The starting design was a helical minibinder of 79 residues, modelled against a response regulatory domain-containing protein from a Deltaproteobacteria bacterium. All structures here were computed, and the binding outcomes are predictions drawn from them rather than measurements.

Target sequence: MKPRWIVCEDGDEYLTRFSRFLGDRFEFTPASDLSGALAAAPGAQGLLLDLDFRRTDPARLVDESGAAQAQRAAGERARLSEVQGILILRALRSRGVRLPALLCADLDDAERTARLQSDLAPLEIVPGSEGVFAIAERMRRAAGE

Starting binder sequence: DLERRYERYRSEPLSPELARRLQRLAREYRRARRRSGGRGRSLEALLERDPGEFSREFFLAVEAFPGKDEYRRFLERLD

The predicted pose of the binder on its target:
Amino acid sequence: MKPRWIVCEDGDEYLTRFSRFLGDRFEFTPASDLSGALAAAPGAQGLLLDLDFRRTDPARLVDESGAAQAQRAAGERARLSEVQGILILRALRSRGVRLPALLCADLDDAERTARLQSDLAPLEIVPGSEGVFAIAERMRRAAGE
Amino acid sequence: DLERRYERYRSEPLSPELARRLQRLAREYRRARRRSGGRGRSLEALLERDPGEFSREFFLAVEAFPGKDEYRRFLERLD
């Protein structure tokens, strides 16, 4: 039985690449927002999130409380989309979802990175420059290999 | 013609042996870029300079080795 990982992103770039190179060892379920991630969480073994969700329908973006609103100021929508992966994960944790998580992000601040990893544990933040196989190594570690 | 070759190689099944070999090459790629201090050429530049390296392995490396942003830029250049 292949472990199943949720791939949370605003497009399909990670899903496409990971399914192609890792599909013999993992199953992947896409999610483009908090609602999709919640629906996919039962039975999953891990969660891979992108940080920036600029292509996601603005009405599906969640704020710091995990709430979505159809009407937000354009500046607020842009700001929320830039950190949506963090906001989705925070909302998942507040709902008791403890899946090992990998967040693909370049935060430019080691202290902020460490705080997020602690606050949203189990979480590893992975540089956005990492390719499929480097991320796969981290997925295997998270699964207790 | 480059785009056509890429799509052909992308559509072919990926064997576990080839996947393991690509994983090893990915580590070598990352090490080489780190040694150059990130001043190495983009994946696009490598494609333009070495047409003979457009083997199936090369195209698979283009798909697997870079991060999301570099991969997306590669796709845009194929169009």

The binder's second and fourth helices lay over two target aromatics, Phe21 and Phe133, with binder Ala64 touching both. Alongside, binder Glu63 engaged target Arg17 and Arg20, while binder Lys68, in the fifth helix, paired with target Asp10 and Asp50. Each mutant was made from the best design so far, initially this one.

## Mutant 1: p.Arg41Glu

This substitution reversed the charge of binder Arg41, a loop residue with no persistent target contact. Of the two, the starting design was by far the better predicted binder. The mutant had no reliable placement on the target, for reasons the contacts did not reveal.

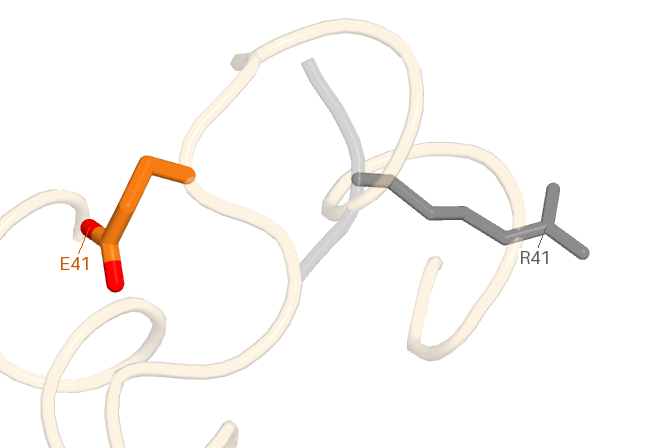
The p.Arg41Glu mutant on the earlier pose, with the old side chain gray and the new one orange; target residues, blue in close-ups, are too distant to appear. Each close-up shows one of several predicted models, with close polar atoms joined by dashes; the text counts only contacts that most of the models share.

## Mutant 2: p.Phe65Ser

Binder Phe65, in the fourth helix, only grazed target Ser129 and Gly131. With serine there, modelling indicated greatly impaired binding. No convincing complex emerged; perhaps the ring supported the binder's own packing in this sequence context.

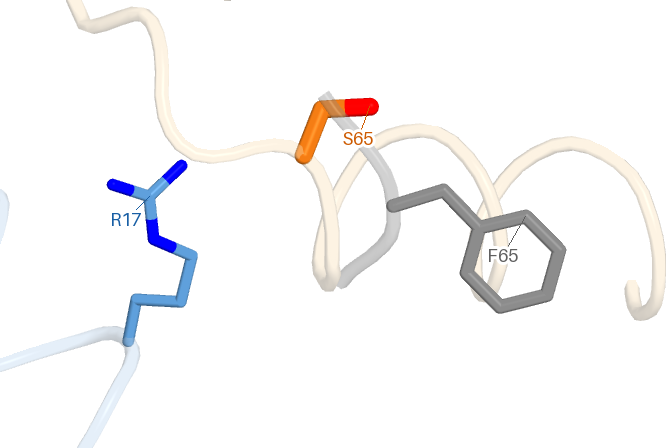
The p.Phe65Ser site with target Arg17.

## Mutant 3: p.Ala26Val

Binder Ala26, in the second helix, rested against target Phe133. With valine in its place, the complex was predicted to form far less readily. Its arrangement became uncertain, possibly because a branched side chain did not fit where a methyl group had.

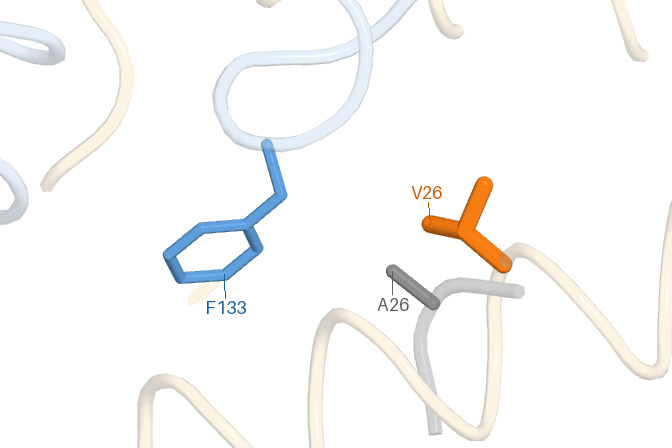
The p.Ala26Val mutant overlaid on the earlier pose, beside target Phe133.

## Mutant 4: p.Glu12Asp

Aspartate shortened binder Glu12, a loop residue with no lasting hold on the target, while keeping its charge. The prediction favored the starting design by a wide margin. The mutant could not be placed with confidence, and the contacts offered no explanation.

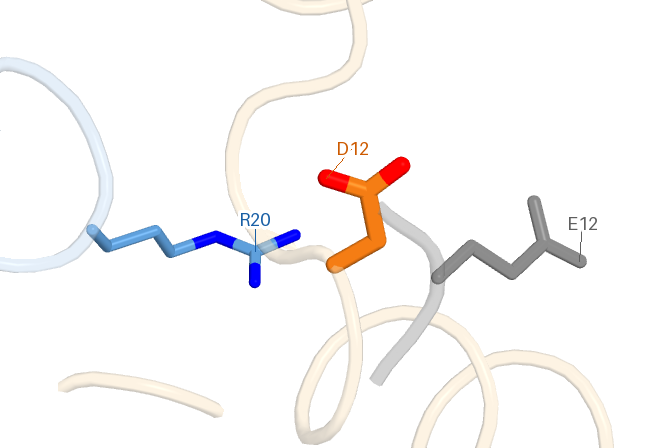
The p.Glu12Asp mutant overlaid on the earlier pose, near target Arg20.

## Mutant 5: p.Pro16Arg

Binder Pro16, early in the second helix, made no regular target contact. For arginine, the model returned impaired binding, and the starting design stayed. No well-defined binding mode appeared; proline's rigidity may have helped set the start of the helix.

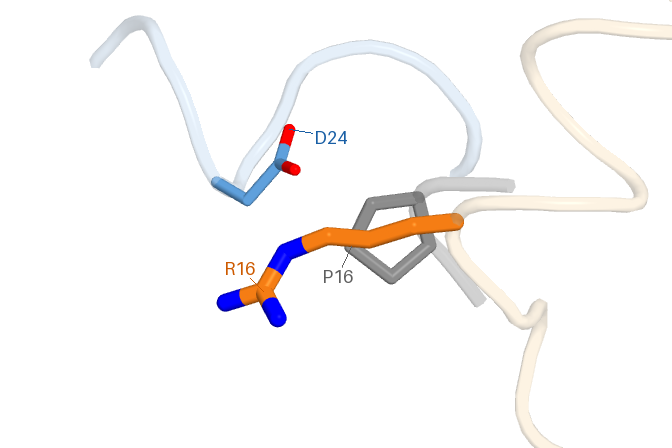
The p.Pro16Arg site with target Asp24.

## Mutant 6: p.Phe58Asp

A small acid replaced binder Phe58, a fourth-helix aromatic with no consistent target contact. The complex was predicted to form more readily, and this became the best design so far.

Asp58 did not engage the target either. Elsewhere, binder Phe65 settled against target Phe133, and binder Arg30 lost its salt bridge to target Glu130. The benefit was presumably indirect, perhaps a change in how the fourth helix sat.

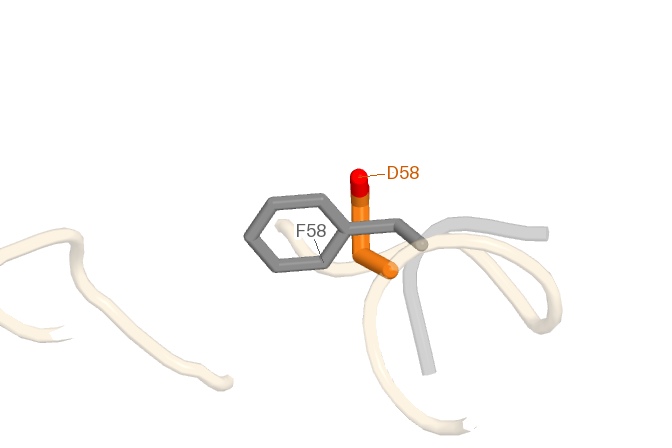
The p.Phe58Asp site, with no target residue near enough to draw.

## Mutant 7: p.Phe65Ser

Serine again replaced binder Phe65, which in the Asp58 background lay against target Phe133. Of the two designs, the mutant was the better predicted binder, and Ser65 was carried forward with Asp58.

The serine only brushed target Arg17 and Ser129 through Gly131. Binder Arg30 switched its salt bridge from target Glu137 to Glu130, also nearing the positive target Arg138. Binder Glu63 gained packing against target Arg17, while binder Ala26 eased off target Phe133. A smaller residue may have let the interface resettle. Since the same substitution had fared badly with Phe58 present, its value evidently depended on position 58.

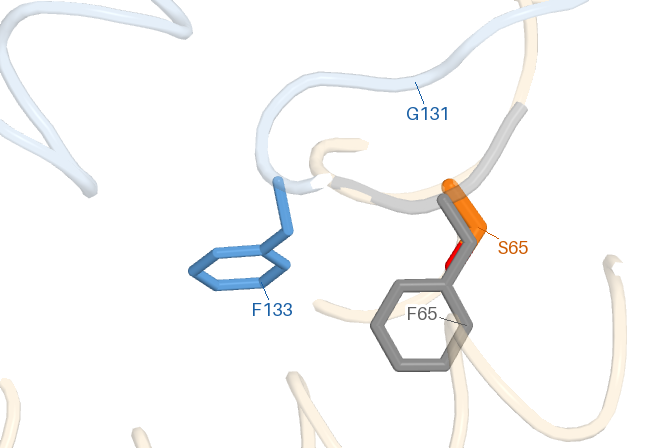
The p.Phe65Ser site with target Gly131 and Phe133.

## Mutant 8: p.Ala26Leu

Binder Ala26 by now made only glancing contact with target Phe133. Modelling leucine there gave severely impaired binding. As with valine, no dependable pose was found, suggesting little room for a larger side chain even after the contact had loosened.

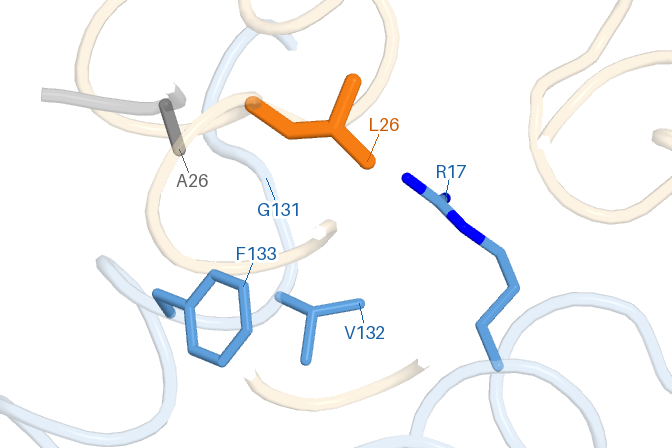
The p.Ala26Leu mutant on the earlier pose, with target Arg17, Gly131, Val132 and Phe133.

## Mutant 9: p.Arg41Glu

The charge reversal at binder Arg41, still without a regular target partner, was repeated with Asp58 and Ser65 present. The complex was expected to form far less readily. Glu41 found no partner either, so the cause may lie in the binder's own loop or electrostatics.

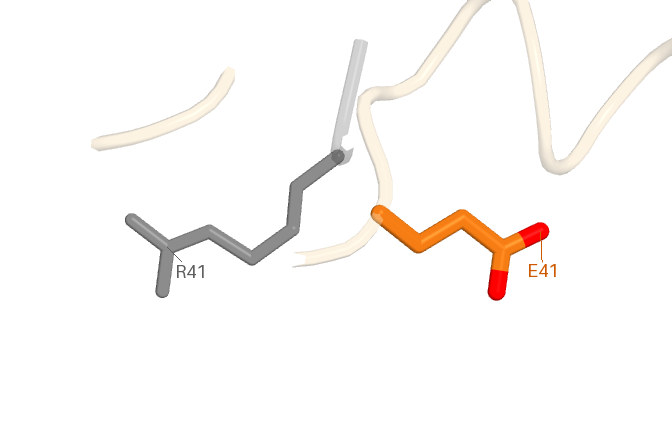
The p.Arg41Glu site, with no target residue within drawing range.

## Mutant 10: p.Pro66Ala

Alanine replaced binder Pro66, in the loop before the fifth helix, whose backbone hydrogen-bonded to target Arg17. Between this mutant and the best design so far, the better predicted binder was the mutant, so Ala66 joined Asp58 and Ser65.

That backbone bond survived, and binder Arg33 gained a hydrogen bond to the backbone of target Ser129. Binder Lys68 gave up salt bridges to target Glu9 and Asp10 and packing against Glu13. Instead it bonded to the backbone of target Cys104 and, through its own main chain, to that of Gly128. Removing the proline ring plausibly freed the loop to make these backbone contacts.

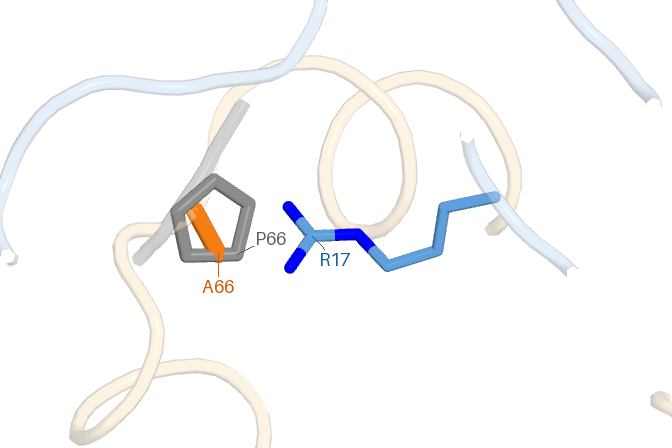
The p.Pro66Ala site with target Arg17.

## Mutant 11: p.Arg33Tyr

Binder Arg33 reached from the second helix to hydrogen-bond with the backbone of target Ser129. The computed result for tyrosine was impaired binding. Tyr33 merely skimmed that serine, probably because a rigid ring could not position a donor as the long, flexible arginine had.

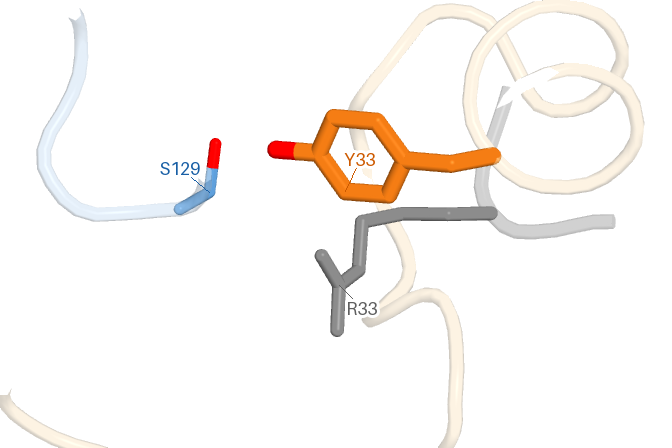
The p.Arg33Tyr site with target Ser129.

## Mutant 12: p.Glu63Met

Binder Glu63, in the fourth helix, formed a salt bridge with target Arg20, lay against Arg17 and Phe21, and bonded to Arg17 through its own backbone. With methionine, the complex was predicted to form about as readily, and glutamate was retained.

Met63 kept the backbone bond and packed across target Thr16, Arg17, Arg20 and Phe21. Target Arg20 also gained a bond to the backbone of binder Glu12. Broader nonpolar contact may have offset the lost salt bridge.

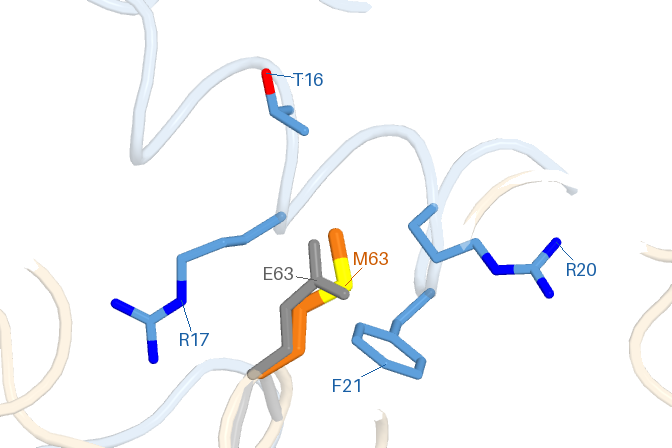
The p.Glu63Met site with target Thr16, Arg17, Arg20 and Phe21.

## Mutant 13: p.Gln23Glu

Glutamate replaced binder Gln23, which leaned on target Phe133 from the second helix. Neither the mutant nor the best design so far was clearly the better predicted binder, so Gln23 stayed.

Glu23 kept the packing and added a salt bridge to target Arg25. However, binder Arg30 lost its bridge to target Glu130, and binder Lys68 its bond to target Cys104. Gains and losses apparently cancelled.

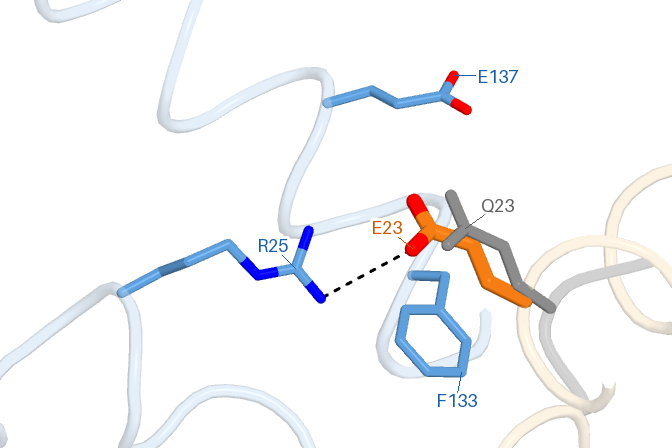
The p.Gln23Glu site with target Arg25, Phe133 and Glu137.

## Mutant 14: p.Ala64Tyr

Binder Ala64, in the fourth helix, nestled against target Phe21 and Phe133 and shared a main-chain hydrogen bond with Val132. For tyrosine, the model gave greatly impaired binding.

Tyr64 kept those contacts and added packing against target Val132, but hydrogen bonds from binder Arg10 to target Arg20 and from binder Lys68 to target Cys104 disappeared. The bulky ring probably shifted the binder, so extra local contact came at a cost elsewhere.

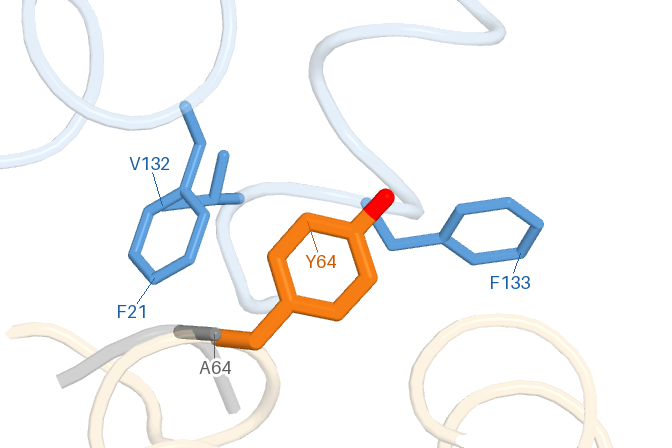
The p.Ala64Tyr site with target Phe21, Val132 and Phe133.

## Mutant 15: p.Arg33Ile

Isoleucine replaced binder Arg33, the hydrogen-bond partner of the target Ser129 backbone. The complex was predicted to form less readily. Ile33, short and nonpolar, made no sustained target contact. Together with the tyrosine result, this suggested that the arginine's bond mattered.

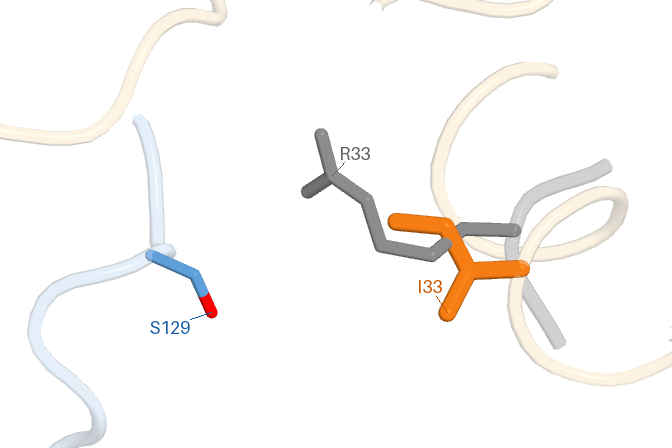
The p.Arg33Ile site with target Ser129.

## Mutant 16: p.Ser65Thr

Threonine added a methyl group to binder Ser65, which lightly touched target Arg17, Ser129 and Gly131. Of the pair, the best design so far was predicted to bind better. Thr65 made the same faint contacts, but binder Leu60 came off target Phe21. Branching close to the backbone may have nudged the fourth helix.

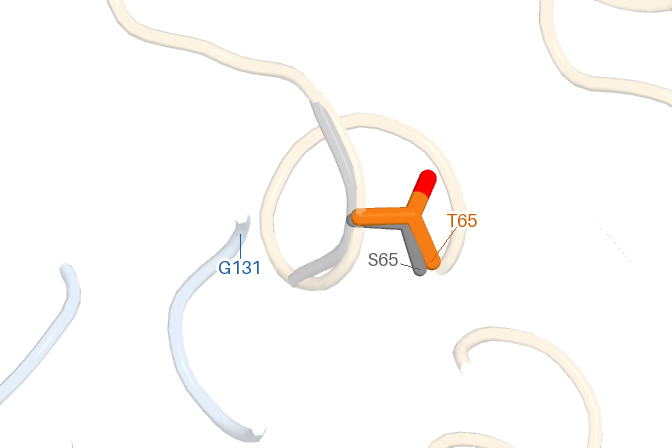
The p.Ser65Thr site with target Gly131.

## Mutant 17: p.Glu63Gln

Glutamine neutralized binder Glu63, which paired with target Arg20 and lay against Arg17 and Phe21. Modelling pointed to impaired binding.

Gln63 kept the backbone bond to target Arg17 and the contact with Phe21, but lost the salt bridge and the packing along Arg17. Binder Leu60 also left target Phe21, although the backbones of binder Tyr9 and Glu12 gained bonds to target Arg20. Unlike methionine, glutamine seemingly offered too little nonpolar contact to make up for the charge.

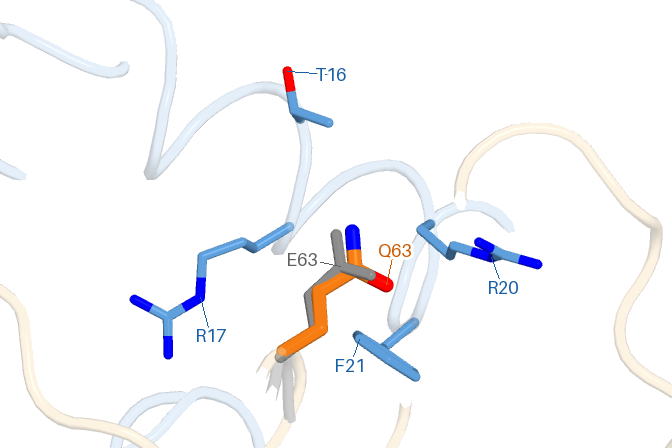
The p.Glu63Gln site with target Thr16, Arg17, Arg20 and Phe21.

## Mutant 18: p.Gly67Thr

Binder Gly67, in the loop before the fifth helix, just skirted target Arg17 and Gly128 through Glu130. With threonine there, the complex was expected to form far less readily.

Thr67 pressed against target Gly128 and Ser129. Binder Lys68 lost its bonds to the backbone of target Cys104 and Gly128 and returned to Asp10. Glycine's small size or backbone freedom was probably what let this loop fit closely.

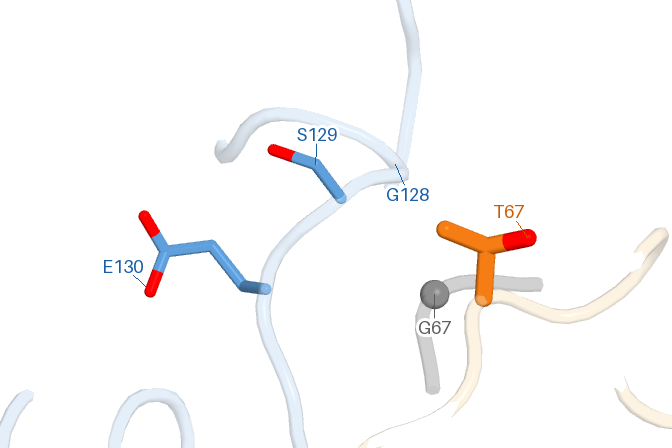
The p.Gly67Thr site with target Gly128, Ser129 and Glu130.

## Mutant 19: p.Lys68Pro

Proline replaced binder Lys68, which formed a salt bridge with target Asp50 and hydrogen bonds with the backbone of Cys104 and Gly128. The best design so far was much the better predicted binder of the two.

Pro68 simply rested on target Tyr14, while binder Leu60 and Tyr71 lost packing against target Phe21 and Glu13, respectively. Proline has neither a charged tip nor a backbone amide hydrogen, which likely accounted for much of the loss.

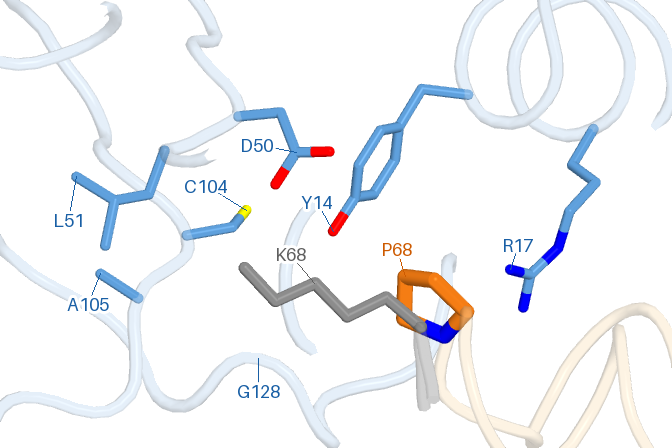
The p.Lys68Pro site with target residues including Tyr14, Asp50, Cys104 and Gly128.

## The resulting design

The best design overall was mutant 10, carrying p.Phe58Asp/p.Phe65Ser/p.Pro66Ala, and it was predicted to bind far better than the start, with a confidently modelled interface.

Final binder sequence: DLERRYERYRSEPLSPELARRLQRLAREYRRARRRSGGRGRSLEALLERDPGEFSREDFLAVEASAGKDEYRRFLERLD

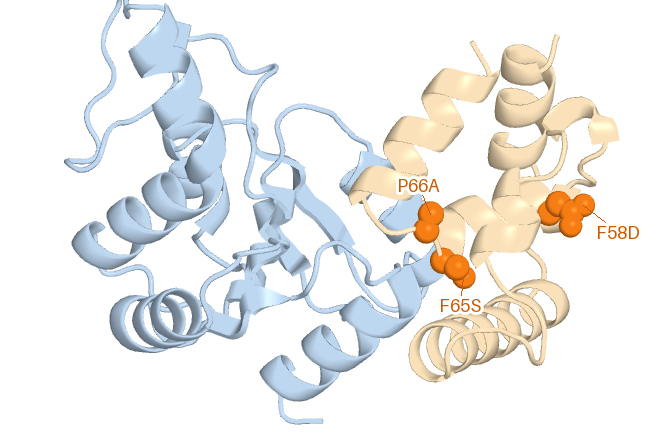
The whole final complex, with the target pale blue, the binder pale orange and the side chains that differ from the start as orange spheres.

## What this target wants

The predictions favored a close fit over target Phe21 and Phe133, covered by binder Leu14, Leu22, Gln23, Leu60 and Ala64. Alanine was preferred at binder positions 26 and 64, where every larger residue tried was very costly. Position 23 accepted glutamine or glutamate. Beside target Arg17 and Arg20, binder position 63 did about equally well with glutamate's charge or methionine's nonpolar surface, and worse with glutamine.

They also favored hydrogen bonds to the target's backbone: binder Arg33 to target Ser129, and binder Lys68 to target Cys104 and Gly128, along with its salt bridge to Asp50. Small residues leading into that lysine, binder Ser65, Ala66 and Gly67, suited this arrangement, though the serine helped only with Asp58 present.

On the binder, the models argued against threonine at 65 or 67, proline at 66 or 68, and tyrosine or isoleucine at 33. They also warned against treating residues without target contacts as free to change, since the substitutions tried at Glu12, Pro16 and Arg41 all weakened predicted binding.